How does a small protein grip a surface that is both oily and charged? This site on arginine–tRNA ligase from Chloroflexota sets tryptophans and aliphatic side chains beside acids, bases and exposed loop backbone, so a binder must cover nonpolar surface without leaving buried polar groups unpaired.

Target sequence: MTTPDSLAEIVADVARKHLRDDLPTATVQARPKTDLYGAPAFHLWILYDGNVEKPTARLMTSLHRRMWPDLVEHGIGDELISHSFIDKTEDGPWSNLASGSHRPPDVL

Starting nanobody (VHH) sequence: EVQLVESGGGLVQAGGSLRLSCVASGISVRTSFLAWYRQPPGNERDWVATIIGDTIKYADSVKGRFTVSRDNAKNTLYLQMNSLEPEDTATYYCWDQFDNIWGQGTLVTVSS

Computed backbone of the complex, before any changes:
Amino acid sequence: MTTPDSLAEIVADVARKHLRDDLPTATVQARPKTDLYGAPAFHLWILYDGNVEKPTARLMTSLHRRMWPDLVEHGIGDELISHSFIDKTEDGPWSNLASGSHRPPDVL
Amino acid sequence: EVQLVESGGGLVQAGGSLRLSCVASGISVRTSFLAWYRQPPGNERDWVATIIGDTIKYADSVKGRFTVSRDNAKNTLYLQMNSLEPEDTATYYCWDQFDNIWGQGTLVTVSS
């Protein structure tokens, strides 16, 4: 019935709702994953245009808390949600962007 | 387990076209953070293109000639390569950046 991909889309929709005022032009992609204990989890990629807008530290540290009531309403309030903010305007591949982001590991 | 399998490489004359395929299992191409890289003979791997969601980014050397697409029903990522040049000769890889999984690669040779 409810697949990990369909739940990931719900997570992305909830994120878009809570990003609308802070990053109105950002796009969001979510994917399912499994945490260290084998439980369902999700990762969000939030892509923004750094020439137009930039996430604040407050947004980056509060996003999950903002989303949480909606996630609970959809039965996914206990799942781990991790996220990465990616500036679409950075040169080169995103995998090699500056350190300090919550991005996936660099190419080795 | 995540696996990526590239295919579609071959020998082609300059100016020609090829379409490469990367068939994924263990992940969904629709929701994944995927890339195409290439390794010219005797050189390091070079970035070609990245796709996440509906956002696609290309290396300057391939813009306008290469197009990334996907078929979600076949769980396959594609690289359409047009106007091929000898400098495009390389082994082409798809890469799942989030899981750090590489395919085995498919060789493209462009003869002048």
């Amino acid at each position: 019935m409810t697949t990990p991909d369909s739940l990931a889309e719900i997570v992305a929709d909830v994120a878009r709702k809570h990003l609308r005022d802070d990053l109105p032009t950002a796009t969001v992609q979510a994917r399912p994953k499994t945490d260290l204990y084998g439980a369902p989890a999700f990762h969000l990629w939030i892509l923004y245009d750094g020439n137009v807008e930039k996430p604040t530290a407050r947004l980056m540290t509060s996003l999950h808390r903002r989303m949480w009531p909606d996630l609970v309403e959809h039965g996914i309030g206990d799942e781990l949600i991790s996220h990465s903010f990616i500036d679409k305007t950075e040169d080169g591949p995103w995998s090699n962007l500056a350190s300090g982001s919550h991005r996936p590991p660099d190419v080795l | 387990e995540v696996q990526l399998v590239e295919s579609g490489g071959g020998l082609v004359q300059a100016g020609g076209s090829l379409r490469l395929s990367c068939v994924a299992s263990g992940i969904s191409v629709r929701t994944s953070f995927l890339a195409w890289y290439r390794q010219p003979p005797g050189n390091e791997r070079d970035w070609v293109a990245t796709i996440i969601g509906d956002t696609i980014k290309y290396a300057d050397s391939v813009k306008g000639r290469f197009t990334v697409s996907r078929d979600n029903a076949k769980n396959t990522l594609y690289l359409q390569m047009n106007s091929l040049e000898p400098e495009d000769t390389a082994t082409y890889y798809c890469w799942d950046q989030f899981d750090n999984i590489w395919g085995q690669g498919t060789l493209v040779t462009v003869s002048s």

All structures and binding outcomes here are computed predictions, with no experimental measurements behind them. Residues are numbered sequentially along each chain, not by an antibody scheme. Each variant is compared with its parent, the best design up to that point.

## Variant 1

Q: Evaluate Thr31 to Gly in CDR1: better binder, worse binder, or equivalent?

A: Worse binder, by prediction. Thr31 rests against the target's Arg31, whereas glycine only grazes target Thr27, Gln29 and Leu47. The pose shifts, and although new polar contacts form, binder Ile52 and Thr55 lose packing. Removing the side chain probably unseats the loop.

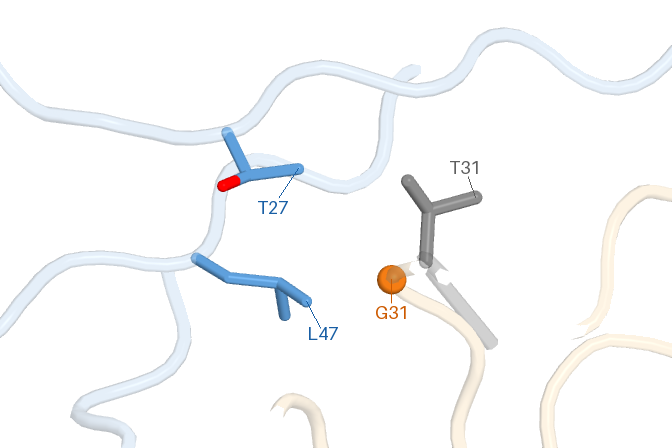
Thr31 to Gly near target Thr27 and Leu47, with the old binder laid onto the new pose (old side chain gray, new orange, target blue). The close-ups each come from a single predicted structure, whose polar contacts are dashed; the text counts only contacts that most of the models share.

## Variant 2

Q: Does Phe33 to Ile in CDR1 help or hurt?

A: It is predicted to hurt badly. Phe33 lies against the target's Trp45, Ile86 and Trp94, and with isoleucine no reliable complex emerges. Hydrophobicity alone seems insufficient; this patch may need a broad, flat ring.

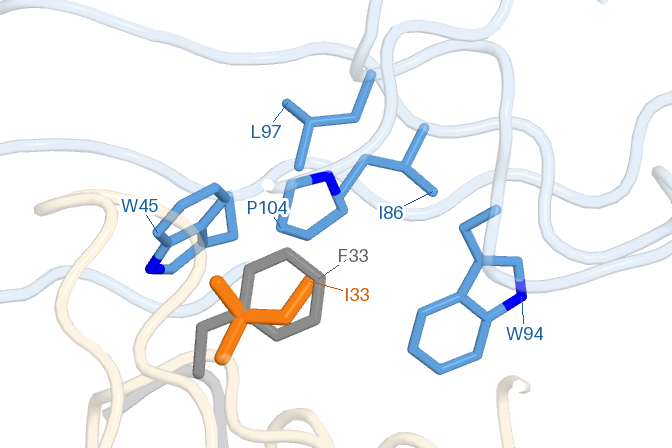
Phe33 to Ile, with target Trp45, Ile86 and Trp94.

## Variant 3

Q: True or false: Phe98 to Glu in CDR3 would cost some binding.

A: True, predicted binding is lost. Glutamate keeps phenylalanine's contacts with target Arg31, Lys33, His43 and Trp45 and adds salt bridges to the first two. Those bridges may not repay the cost of stripping water from a carboxylate.

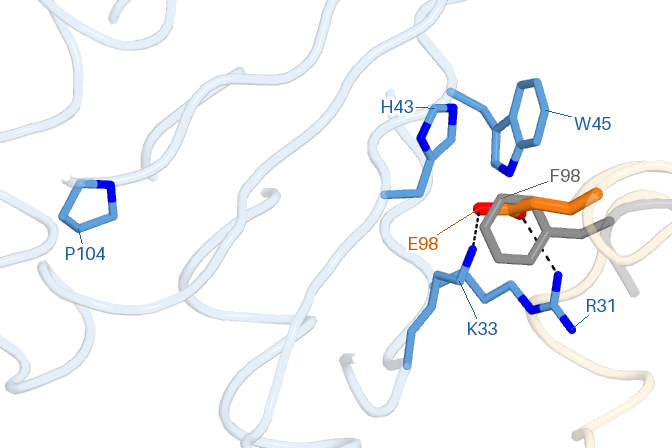
Phe98 to Glu, with target Arg31, Lys33, His43 and Trp45.

## Variant 4

Q: Is Phe98 to Asp something I'd regret ordering, binding-wise?

A: Probably; modelled binding gets worse. The shorter acid pairs with target Arg31 and hydrogen-bonds to target Trp45, but gives up the ring's contacts with Lys33 and His43. Together, the two acids suggest that this position prefers nonpolar cover.

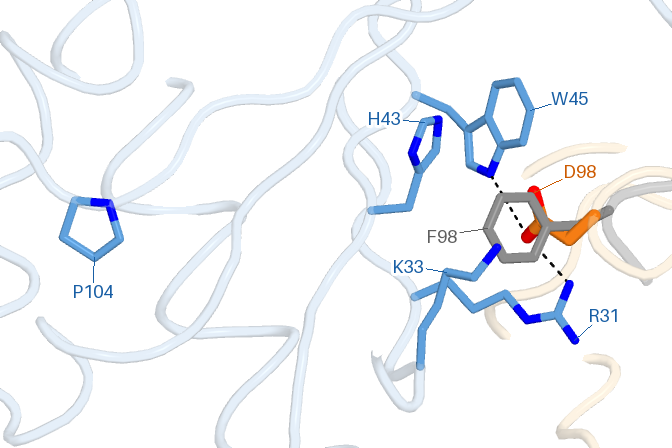
Phe98 to Asp, with target Arg31, Lys33, His43 and Trp45.

## Variant 5

Q: What is the impact of Thr31 to Leu on binding strength?

A: Predicted strength increases, and this becomes the parent. Leucine keeps threonine's contact with target Arg31 and also reaches target Asp5. With glycine worse and leucine better, filling this space appears to pay.

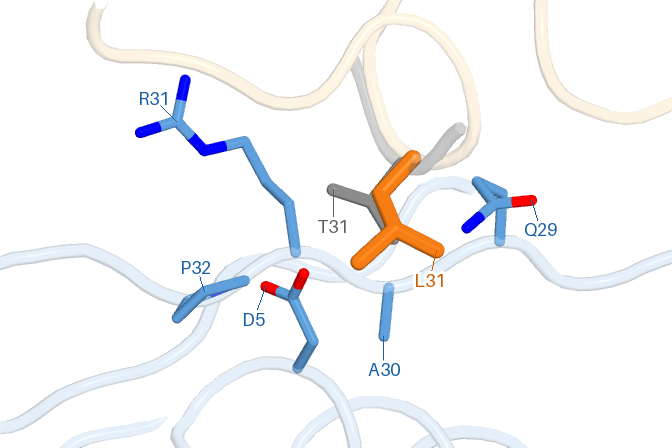
Thr31 to Leu, with target Asp5 and Arg31.

## Variant 6

Q: Evaluate Ser28 to Thr in CDR1: better, worse, or equivalent?

A: Better, as computed, and the replacement is carried forward. Serine hardly meets the target's Asp5, while threonine sits against it and makes a hydrogen bond. The added methyl group may help orient the hydroxyl.

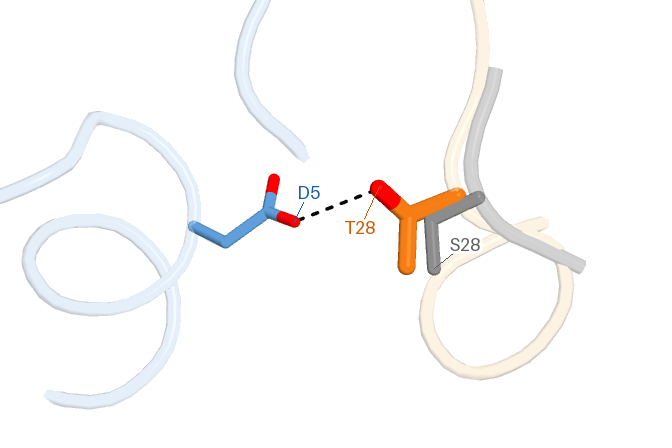
Ser28 to Thr, with target Asp5.

## Variant 7

Q: Does Lys57 to Tyr in CDR2 help or hurt?

A: It hurts predicted binding severely. Lysine lies along the target's Trp94 and hydrogen-bonds to the backbone of target Glu90 and Gly92. The tyrosine variant cannot be placed with confidence, perhaps because a rigid ring cannot follow lysine's path into this loop.

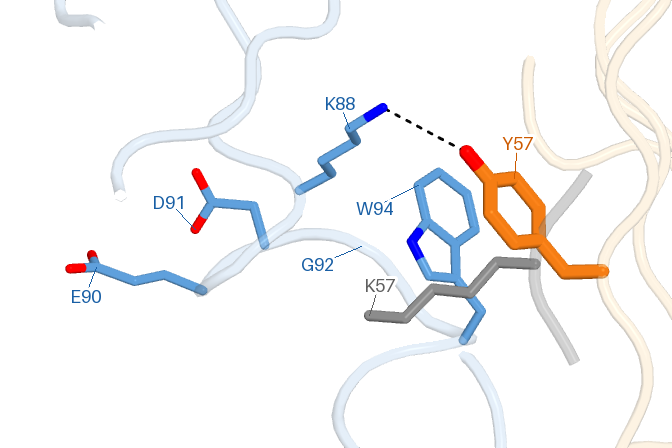
Lys57 to Tyr, with target Glu90, Gly92 and Trp94.

## Variant 8

Q: True or false: combining Thr28 to Tyr, Leu31 to Tyr, Thr50 to Val and Lys57 to Tyr would cost binding.

A: True, a large loss is predicted. In the parent, Thr28 and Leu31 meet target Asp5, while Thr50 and Lys57 meet target Trp94. The variant has no trustworthy pose. Tyr57 is damaging alone and could suffice, but the other replacements cannot be judged separately.

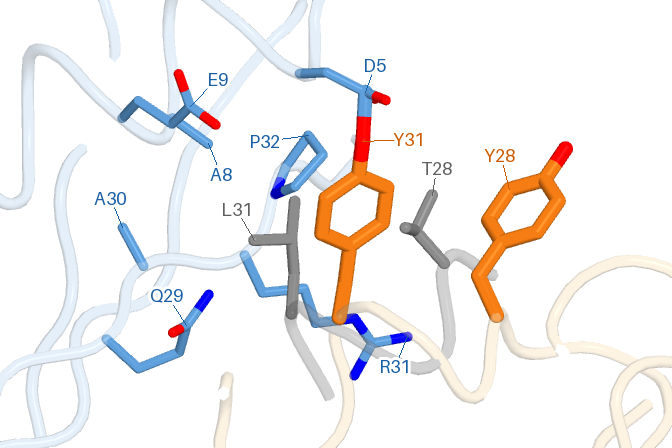
Leu31 to Tyr and Thr28 to Tyr, with target Asp5, Glu9 and Arg31.

## Variant 9

Q: Would I regret ordering Asp99 to Tyr in CDR3?

A: Probably; binding is expected to weaken. Aspartate forms a salt bridge with target Arg31. Tyrosine offers that arginine packing and a hydrogen bond, which apparently do not make up for the lost charge pair.

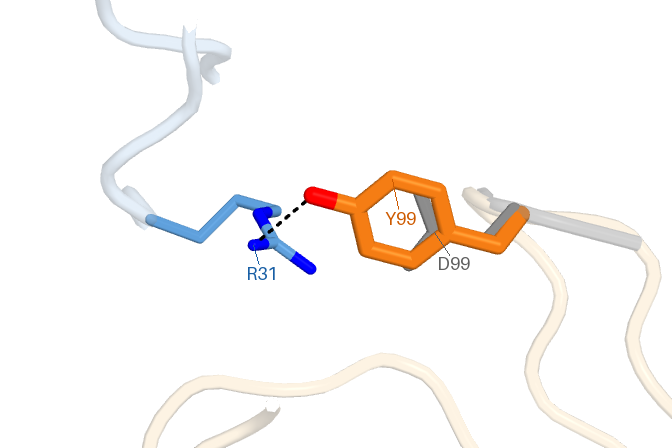
Asp99 to Tyr, with target Arg31.

## Variant 10

Q: How do Thr28 to Ser, Asp96 to Ile, Gln97 to Glu and Phe98 to Leu together affect binding strength?

A: Computed strength increases, and all four pass into the new parent. In CDR3, Gln97 only brushes target Trp45, whereas Glu97 hydrogen-bonds to target Trp45 and Ser95. Leu98 keeps the ring's contacts with target Arg31, His43 and Trp45, though not Lys33, and position 96 stays marginal. Ser28 gives up the hydrogen bond to target Asp5, and Lys57 loses its bond to target Gly92. Glu97's bonds plausibly contribute, but no single replacement can be credited.

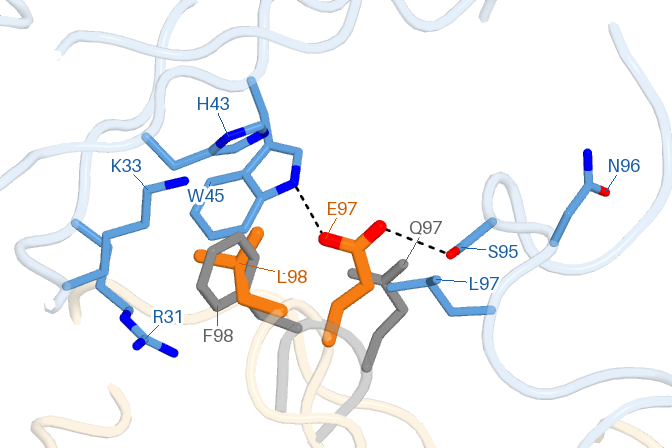
Phe98 to Leu and Gln97 to Glu, with target Arg31, His43, Trp45 and Ser95.

## Variant 11

Q: Evaluate Gly53 to Gln, Trp95 to Phe, Glu97 to Leu and Asp99 to Tyr together: better, worse, or equivalent?

A: Far worse in prediction, with no dependable pose. The parent's Gly53, in CDR2, skims target Gln29, and its Trp95, in CDR3, covers target Ser95, Leu97 and Ala98. The replacements shrink that ring and remove both Glu97's hydrogen bonds and Asp99's salt bridge. Their shares of the loss are unknown.

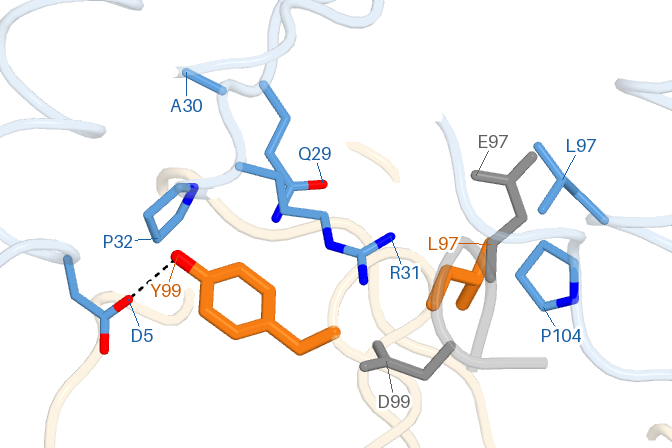
Glu97 to Leu and Asp99 to Tyr, with target Arg31, Leu97 and Pro104.

## Variant 12

Q: Does Lys57 to Leu help or hurt?

A: It hurts greatly in the model. This parent's lysine contacts target Asp91 and Trp94; leucine keeps only Trp94. Despite some new contacts nearby, binder Thr50 loses its hydrogen bond to the target's Pro93 backbone, and binder Phe33 and Thr55 lose some packing. As with tyrosine, the acidic loop seems to prefer a long, positively charged side chain.

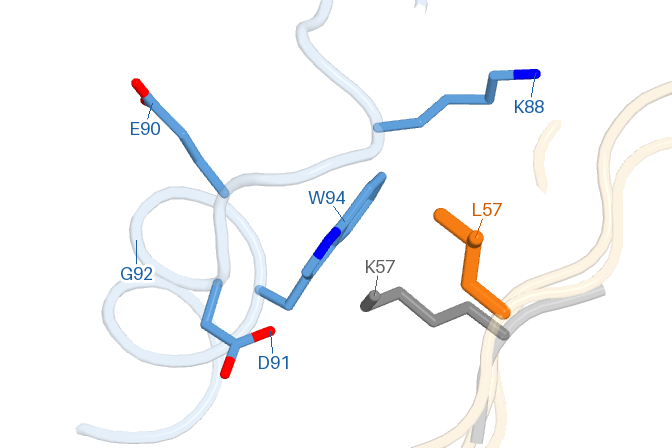
Lys57 to Leu, with target Glu90, Asp91 and Trp94.

## Variant 13

Q: True or false: combining Ser28 to Thr, Leu31 to Asn, Phe33 to His and Ile52 to Leu would cost binding.

A: True, predicted binding falls sharply. Thr28 and Asn31 add hydrogen bonds to target Asp5, Asn31 also bonds to the target's Ala30 backbone, and Leu52 keeps isoleucine's partners. However, His33 loses the phenyl ring's contacts with target Ile86 and Ser95, and binder Arg30 loses its salt bridge to target Glu9. Lost nonpolar packing may outweigh the new bonds, although the cause is not isolated.

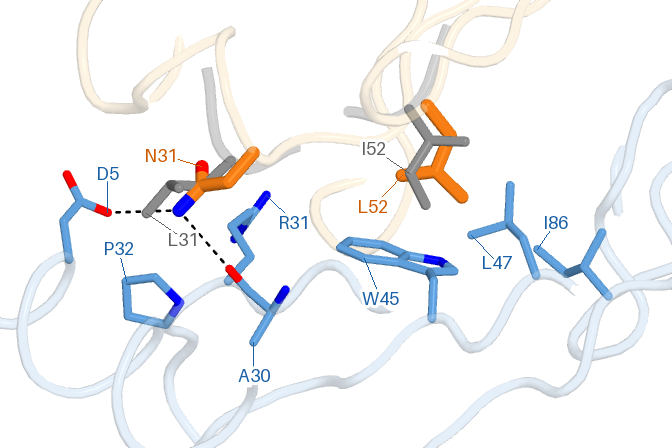
Leu31 to Asn and Ile52 to Leu, with target Asp5, Ala30, Trp45 and Leu47.

## Variant 14

Q: Is Ser28 to Leu something I'd regret ordering?

A: Not really; predicted binding is about unchanged, and the parent keeps serine. Leucine leans on target Asp5, which serine scarcely reaches, and Lys57 regains its bond to target Gly92. Nonpolar contact with an acid may simply be worth little here.

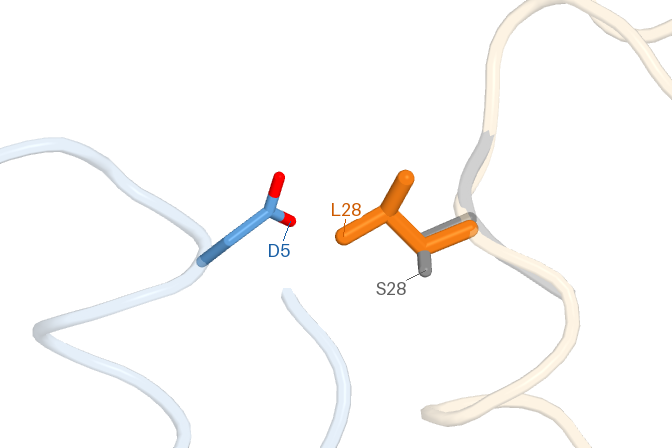
Ser28 to Leu, with target Asp5.

## Variant 15

Q: What does Glu97 to Arg do to binding strength?

A: Modelled strength decreases. Arginine rests on target Trp45 and bonds to the backbone of target Trp94, but forfeits glutamate's hydrogen bonds to Trp45 and Ser95. Tryptophan's ring NH needs an acceptor, which may explain the preference for glutamate.

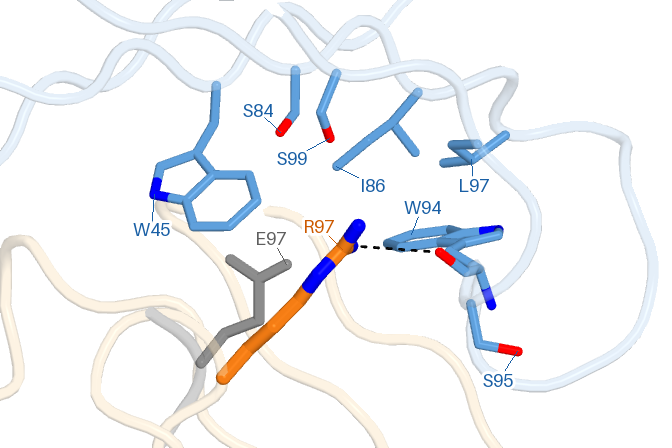
Glu97 to Arg, with target Trp45, Trp94 and Ser95.

## Variant 16

Q: Evaluate Phe33 to Tyr, Thr55 to Met, Lys57 to Met and Leu98 to Asn together: better, worse, or equivalent?

A: Far worse, as computed. In the parent, all four positions touch target Trp45 or Trp94, and the variant yields no convincing complex to inspect. Losing Lys57 is a likely contributor, given the single replacements there, but the others may matter too.

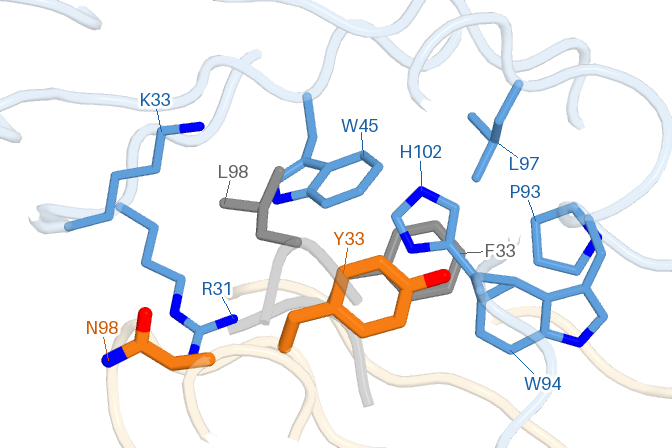
Phe33 to Tyr and Leu98 to Asn, with target Arg31, Trp45 and Trp94.

## What this target wants

The best design is variant 10, predicted to bind far better than the start. Its net replacements are Thr31 to Leu, Asp96 to Ile, Gln97 to Glu and Phe98 to Leu.

Final sequence: EVQLVESGGGLVQAGGSLRLSCVASGISVRLSFLAWYRQPPGNERDWVATIIGDTIKYADSVKGRFTVSRDNAKNTLYLQMNSLEPEDTATYYCWIELDNIWGQGTLVTVSS

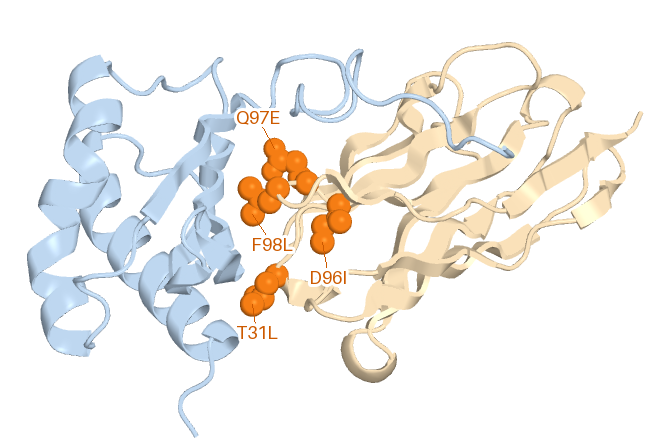
The final complex, with the target pale blue, the binder pale orange and side chains that differ from the start as orange spheres.

The predictions favor nonpolar cover around the target's Trp45 and Trp94, supplied by the binder's Phe33, Ile52 and a leucine or phenylalanine at 98, with Leu31 filling the space beside target Asp5 and Arg31. Around this core they favor specifically placed charges: Lys57 at the target's acidic loop, Asp99 against target Arg31 and Glu97 accepting hydrogen bonds from target Trp45 and Ser95. Binder position 28 is more tolerant, with threonine beneficial when tested alone.

They disfavor glycine at binder position 31, isoleucine at 33, arginine at 97, acids at 98, tyrosine at 99 and every tested replacement of Lys57. Extra salt bridges or hydrogen bonds appear to be a poor trade when they displace nonpolar packing.